The site on this target, a DUF5634 family protein from Bacillales, poses a mixed chemical problem. An exposed strand offers backbone hydrogen bonds, but it is crowded with glutamates, with a helix on one side and a partly hydrophobic sheet on the other. A binder has to cover the greasy patches while accommodating the charges around them.

The target sequence is MEFQSREEVIRDLQKQMPSIMDEFDVEEIGVYEEEGEGNHYYMGYTVRKNGHVYMINTPYVKNDKKELTQAEETWTIQEEEGESKGYRSLNEVFQKINEKTLH

The starting design, a 90-residue minibinder, is RLFYKLRRKRGGKMFVEFVIGKDGDLKFILFLADGRVVELTFRPDEIKNAKEIVERLLEKLADDFDDEDDYEDVFEFFLESADYYEEQNQ

Predicted structure:
């Protein structure tokens, strides 16, 4: 449970964008932040792959110094028809996305 | 605009995004709580000017934010994203 400044969290996400595009053959990638309830925030990626759009995020909690830490160490995939949770890594996320796009 | 369709379902929450496409275009996307979407697209060589353009846009939208922390958070997000991109072009 380690808190980071919001800028550090954003930068850590941004630094991974090139490798995510290369490793998982992503057409378009963005970093985003979305407000949640109370002191929760969702941060992660919007990706386009094989013509489909996915939001990939994890929840953060903000402390009184406005620093962020992950509330959970798992990722959620959100898409037009629903969401699925509990992925422990981006590899697991993209394994799931690849299963959906192979049809 | 598949991003718009996905984001419209979530309406009522502010959402800010920085996107890099395969063609190298840079997009700043802001979803306002009332459902409006603002999208700015820049070529890589325009990123130095993007800060002024985004600042002027956010000043025009100042009354549309529910509180001043949201305004500051959106602007800070754009500044960090612009700084990251400028570092990548060294």
């Amino acid at each position: 449970m380690e808190f980071q400044s919001r800028e550090e969290v954003i930068r850590d996400l941004q630094k991974q964008m090139p490798s995510i595009m290369d490793e998982f053959d992503v057409e378009e990638i963005g970093v985003y932040e979305e407000e949640g309830e109370g002191n929760h925030y969702y941060m992660g990626y919007t990706v386009r792959k094989n013509g489909h759009v996915y939001m990939i995020n994890t929840p953060y909690v903000k402390n009184d110094k406005k620093e962020l830490t992950q509330a959970e160490e798992t990722w959620t995939i959100q898409e037009e028809e629903g969401e699925s949770k509990g992925y422990r890594s981006l590899n697991e996320v993209f394994q799931k996305i690849n299963e959906k796009t192979l049809h | 605009r598949l991003f718009y369709k996905l984001r419209r379902k979530r309406g009522g929450k502010m959402f800010v995004e920085f996107v890099i496409g395969k063609d190298g275009d840079l997009k700043f996307i802001l979803f306002l709580a009332d459902g409006r979407v603002v999208e700015l697209t820049f070529r890589p060589d325009e990123i130095k000017n993007a800060k002024e353009i985004v600042e002027r846009l956010l000043e025009k939208l100042a009354d549309d934010f529910d509180d001043e922390d949201d305004y500051e958070d959106v602007f800070e997000f754009f500044l960090e994203s612009a700084d990251y991109y400028e570092e990548q072009n060294q």

Every structure and binding outcome here is computed, and nothing has been measured.

At the start, the binder's first strand pairs with the target's through V31 and E33. The binder's N-terminal loop lies over the sheet near target V53 and M55, and its second helix meets target R6, I10, R11 and Q14. Mutations always refer to the binder, and the starting design is the first running best.

Trial 1 makes R10V, and computed binding goes down sharply. The arginine packs against target E34, forms a salt bridge with it and hydrogen-bonds to target Q78. The variant has no reliable pose, so its contacts are unknown, but a short, uncharged valine could supply neither polar interaction.

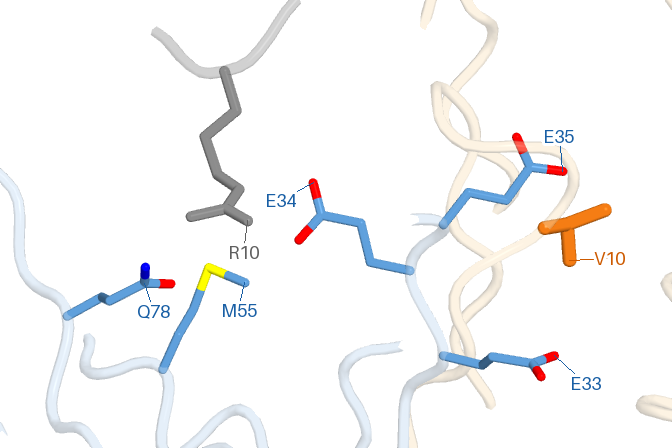
R10V on the earlier pose near target E34 and Q78, with the old side chain gray, the new one orange and target residues blue. Throughout, dashed lines are the polar contacts of just the one model drawn; the description keeps to bonds found in a majority of the models.

With F3Y+F15E+K22A in trial 2, computed binding goes down. Binder F3 rests on target T46 and V53, binder F15 on target Y32, E34 and M55, and binder K22 on target E27. No trustworthy pose emerges. Swapping a ring for an acid beside target E34 looks costly, though the three mutations cannot be separated.

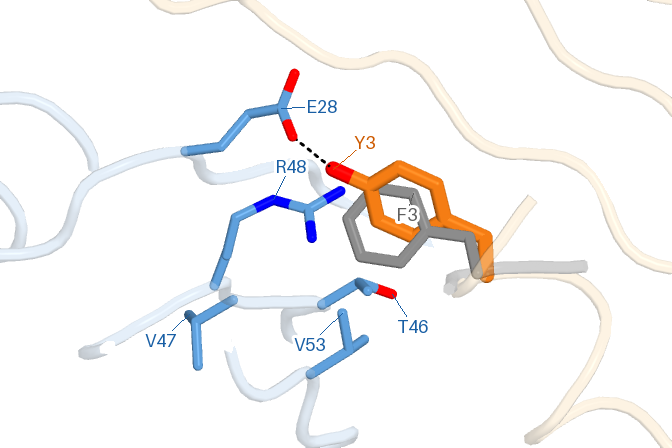
F3Y beside target T46, R48 and V53.

Trial 3 tries F18W, and computed binding drops. The phenylalanine's contact is a backbone hydrogen bond with target V31, which tryptophan could also make in principle. The pose becomes uncertain, perhaps because the larger ring fits poorly beside the paired strands.

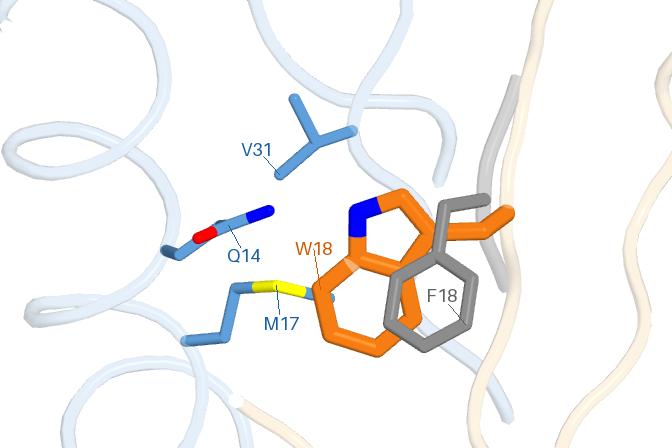
F18W with target Q14, M17 and V31.

L6I+F77I+E80D, in trial 4, sends computed binding far down. Binder L6 packs against target V53, M55 and E79; binder F77 covers target I10 and V31 through E33; binder E80 forms a salt bridge with target R11. Each replacement keeps the general chemistry but changes shape or reach, and any of them could explain why no dependable pose remains.

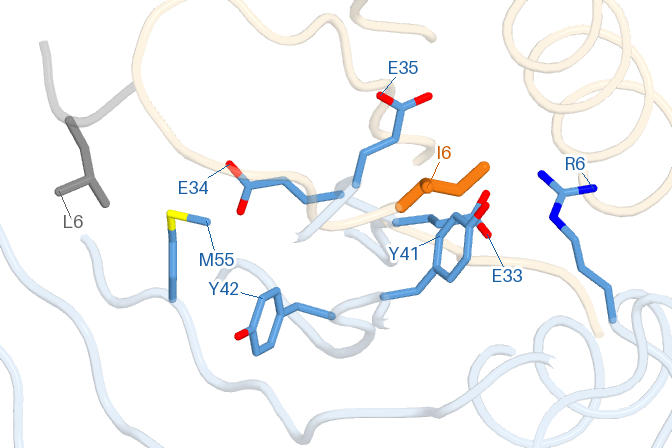
L6I on the earlier pose, with target residues including E34, Y42 and M55.

In trial 5, F18Y lowers computed binding. The tyrosine keeps the backbone bond to target V31 and adds packing against target Q14 and M17. Elsewhere, binder E17 and K22 gain packing on target T46 and M21 respectively, while binder F77 loses target Y32. These contacts do not clearly explain the decline, and new contacts alone are no proof of progress.

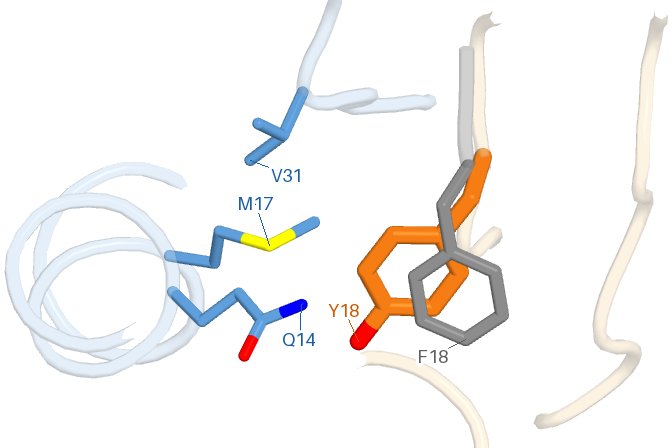
F18Y with target Q14, M17 and V31.

Trial 6 combines F15R+V19D+K22E, and computed binding falls steeply, leaving no credible pose. Besides removing the ring at binder position 15, it puts acids where binder V19 meets target E28 and G30 and where binder K22 meets target E27. Charge repulsion is a plausible, untested contributor.

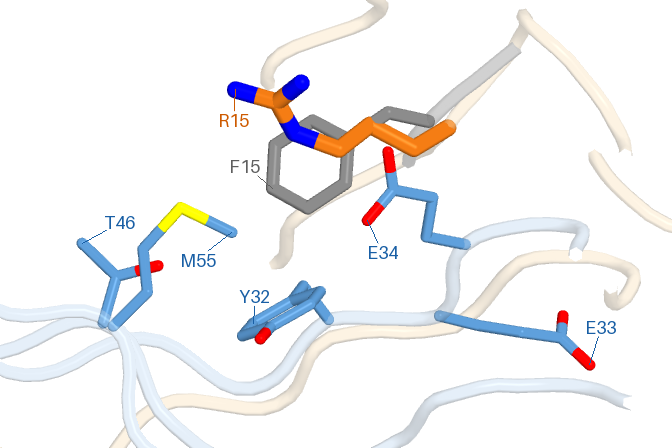
F15R on the earlier pose near target Y32, E34 and M55.

F18L follows in trial 7, and computed binding goes down a long way. The pose, with its backbone bond to target V31, can no longer be assigned. Both aromatic replacements cost less than leucine, which suggests that this position prefers a flat ring of phenylalanine's size, possibly to support the binder's own fold.

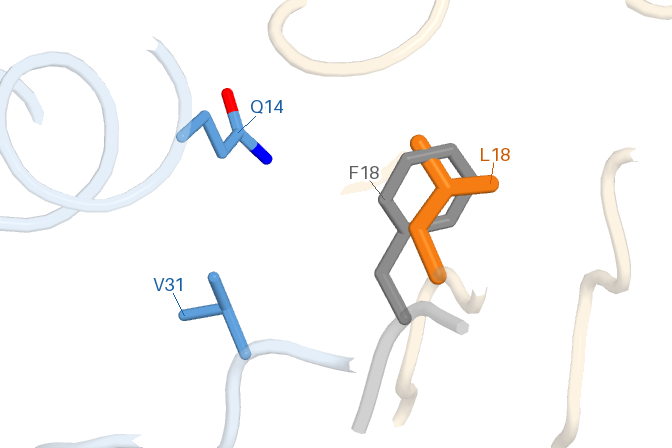
F18L with target Q14 and V31.

For D70G+F77W, trial 8, computed binding is much lower. Glycine removes an acid that sits near target E35, but it also tends to destabilize helices. Tryptophan enlarges the ring lying against target I10 and the strand. Without a reliable pose, this trial cannot divide the blame.

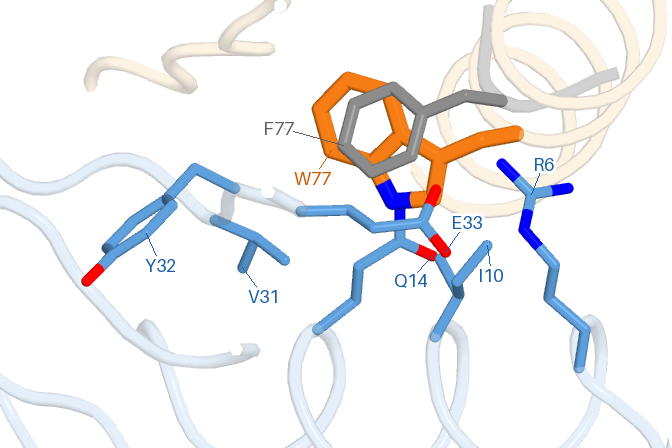
F77W on the earlier pose near target I10, V31, Y32 and E33.

Trial 9 tests F77W alone, and computed binding again plunges, with the pose unresolved. This mutation is therefore enough to cause a loss of the size seen in trial 8. The space between target I10 and the strand at V31 to E33 seems closely matched to phenylalanine.

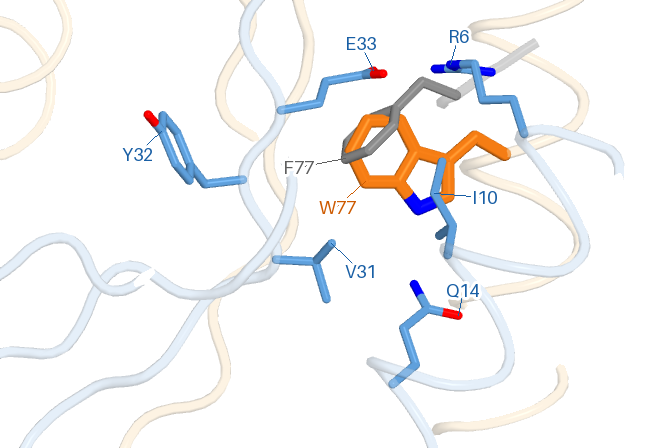
F77W among target R6, I10, Q14 and V31 to E33.

R10N+E17Y+D83G in trial 10 takes computed binding sharply down and yields no convincing pose. Binder R10 gives up the charge that pairs with target E34, binder E17 becomes a bulky ring where it meets target Y32 and T46, and binder D83, which only grazes target R11, becomes a glycine within the helix. The result agrees with trial 1 without isolating the arginine.

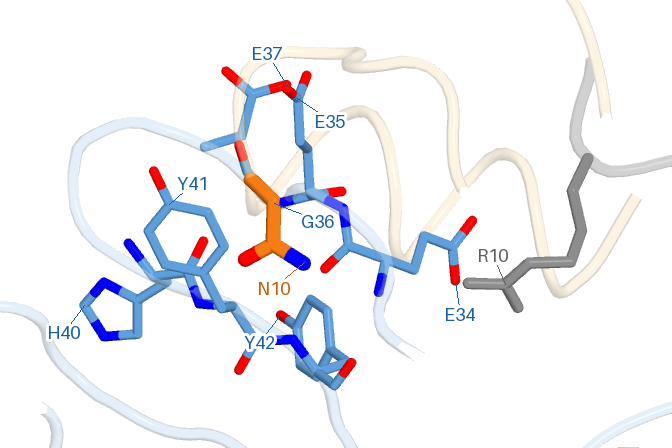
R10N on the earlier pose near target E34, E35, E37 and Y42.

Trial 11 makes E17A, and computed binding goes up sharply. Alanine keeps the packing against target Y32 and gives up the hydrogen bond to target T46. Binder M14 gains packing on target E35, while binder Y84 loses its bond to the backbone of target Q14. Probably the glutamate costs more to bury on this acidic surface than its hydrogen bond repays, and a small neutral group fits better. This design becomes the running best.

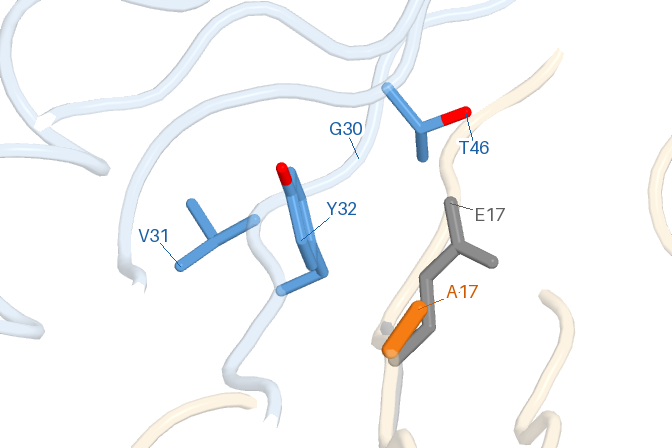
E17A beside target G30, V31, Y32 and T46.

K9R, in trial 12, leaves computed binding about level. The lysine's hydrogen bond to the backbone of target E80 disappears, arginine finds no lasting partner, and binder L6 gains packing on target V53. That hydrogen bond appears dispensable, and the running best stands.

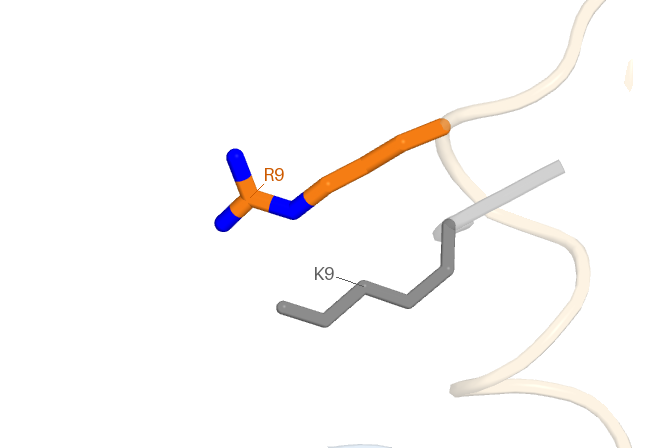
K9R with the old binder laid onto the new pose and no target residue close enough to draw.

Trial 13 brings L2M+D70L+F77W, and computed binding goes far down. The binder adopts a different pose: position 2 leaves target V53 and merely brushes target Q14, M17 and V31, while positions 70 and 77 hold no stable contact. Given trial 9, the tryptophan is the leading suspect.

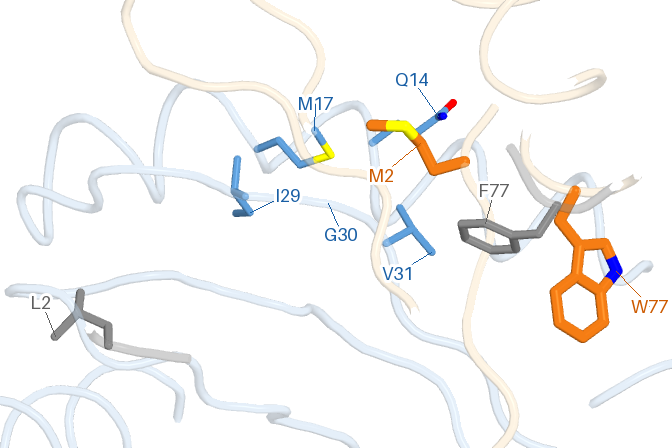
F77W and L2M near target Q14, M17 and V31, with the old binder laid onto the new pose.

With K5R+G12P in trial 14, computed binding hardly moves. Binder position 5 loses its packing on target E80, position 12 stays clear of the target, and binder R10 gains packing on target Q78. The loop seems to tolerate both mutations, but neither is kept.

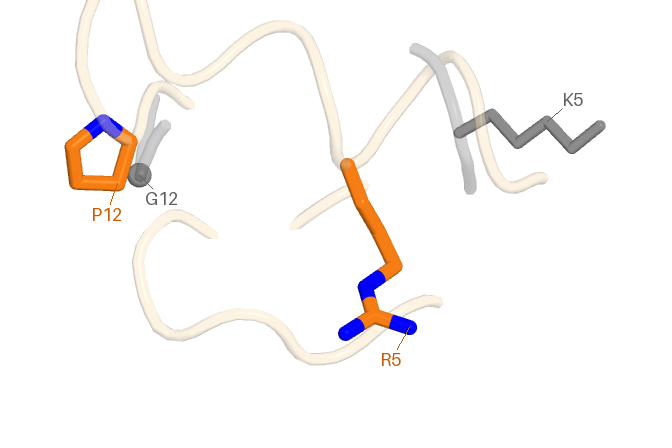
K5R and G12P with the old binder laid onto the new pose and no target residue close enough to draw.

In trial 15, K5I+F15L cuts computed binding heavily. Binder position 5 goes from packing on target E80 to skimming target V31, and leucine retains none of the ring's contacts with target Y32, E34 and M55. Binder L6 also loses target M55, and binder D69 its salt bridge to target K66. Since position 5 tolerates a change in trial 14, the missing ring is the likelier cause, though this is not isolated.

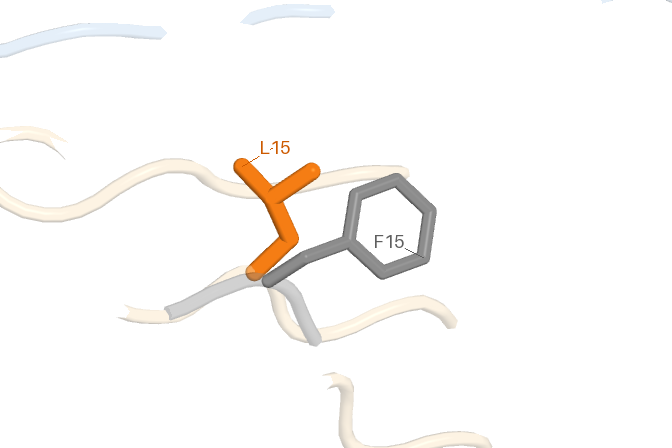
F15L with the old binder laid onto the new pose and no target residue close enough to draw.

Trial 16 introduces M14L+L26A+D69E, and computed binding goes up. Leucine preserves the backbone bond and packing with target E35, and binder position 26 remains out of contact. The longer acid at position 69 pairs with target K62 as well as K66. Binder F18 and I20 gain packing on target M17 and I29 respectively, and binder Y84 regains its bond to target Q14, though Y84 loses target K15 and binder E87 loses target R11. The extra salt bridge may help, but the credit is shared, and all three mutations enter the running best.

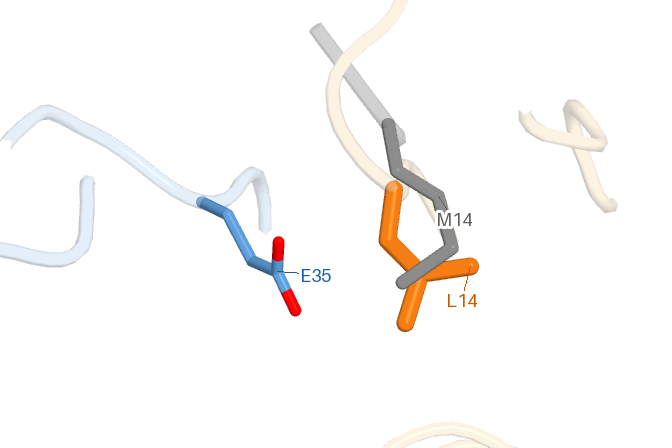
M14L beside target E35.

F3W+K9R+K22L, trial 17, drives computed binding steeply down, with no secure pose. Binder F3 by now touches target T46, V53 and M55, while binder K9 makes only glancing contacts. Binder K22 packs on target M21 and E27, bonds to the backbone of the latter and forms a salt bridge with target D25. Because K9R alone is neutral in trial 12, the larger ring or the lost charge is the more probable cause.

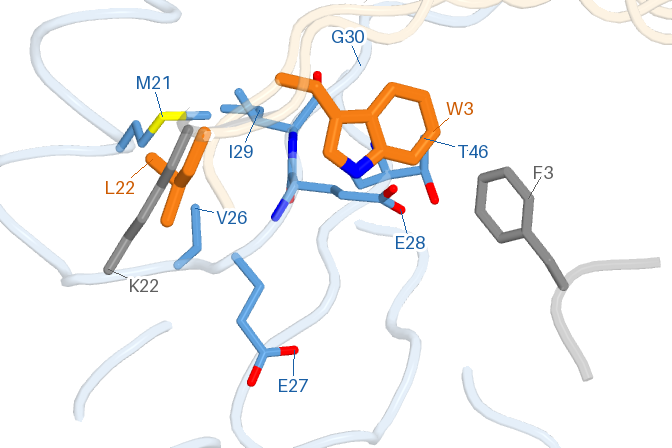
F3W and K22L on the earlier pose near target M21, E27 and T46.

Computed binding for R7N+V16R, in trial 18, goes down. Binder position 7 loses a faint contact with target E34. The new arginine keeps valine's backbone bond and packing with target E33, adding a salt bridge to it and a hydrogen bond to target Y41. However, it sits near the positive target R6, and binder L14 loses its backbone bond to target E35. These costs may outweigh the new ion pair.

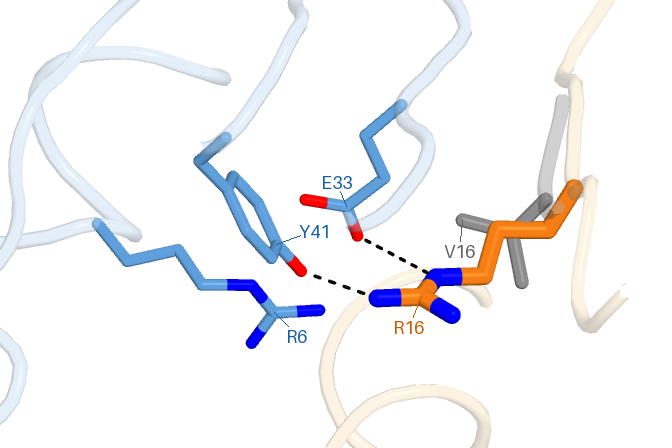
V16R among target R6, E33 and Y41.

Trial 19 makes L2E+V19I, and computed binding rises. Isoleucine packs on target E28 and G30 as valine does, while binder position 2 leaves target V53 and E80 and just reaches target R48. Binder R1 gains a hydrogen bond to target R48, binder R8 a salt bridge to target E83, and binder K13 a bond to the backbone of target G36. Some packing by binder F3, R10 and L14 is lost. A rearranged loop may explain the gain, which cannot be assigned to either mutation, and both are kept.

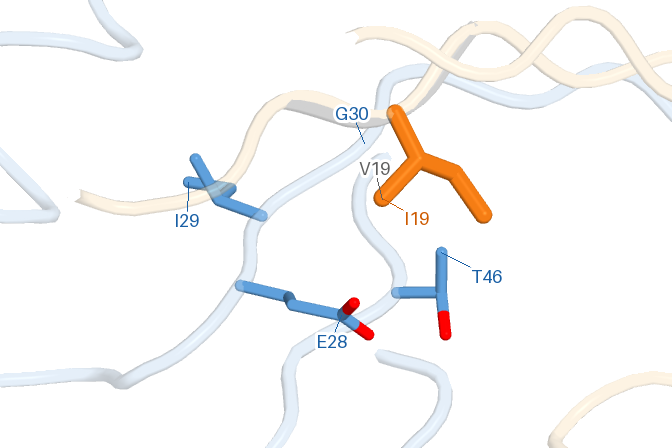
V19I beside target E28, I29, G30 and T46.

The overall best carries L2E+M14L+E17A+V19I+L26A+D69E. Its computed binding is far above that of the start, and its interface is predicted with confidence.

Its sequence is REFYKLRRKRGGKLFVAFIIGKDGDAKFILFLADGRVVELTFRPDEIKNAKEIVERLLEKLADDFDDEEDYEDVFEFFLESADYYEEQNQ

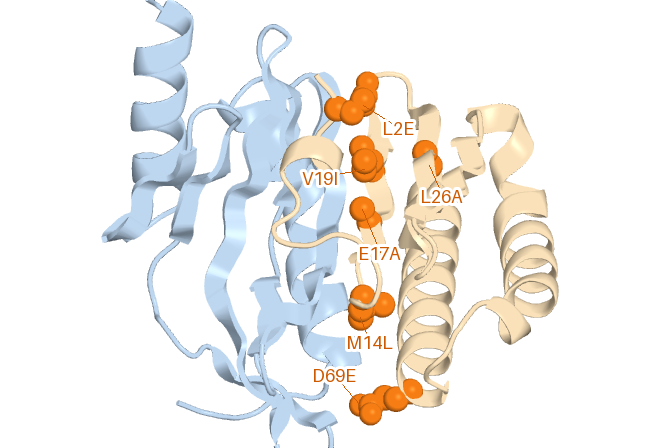
The final complex, with the target pale blue, the binder pale orange and side chains that differ from the start as orange spheres.

The predictions favor a binder that pairs along the target strand, with binder positions 14, 16, 18, 20 and 22 bonding to the backbone of target E35, E33, V31, I29 and E27. They favor a small neutral residue at binder position 17, against target Y32, and a branched hydrophobic one at 19. Phenylalanine is preferred at binder positions 18 and 77, and less certainly at 3 and 15, which join binder L6 in covering the patch around target V53 and M55.

Around that core, the predicted interface matches charges locally. Binder K22 faces target D25, acids on the binder helix face target R6, R11 and K62, and a loop arginine reaches target E34 and Q78 (binder R10 at first, R8 in the end). The predictions argue against resizing the rings at 18 and 77, stripping the loop of that arginine, or placing acids against the acidic strand. An added hydrogen bond or salt bridge appears worthwhile only when the strand pairing and close packing survive it.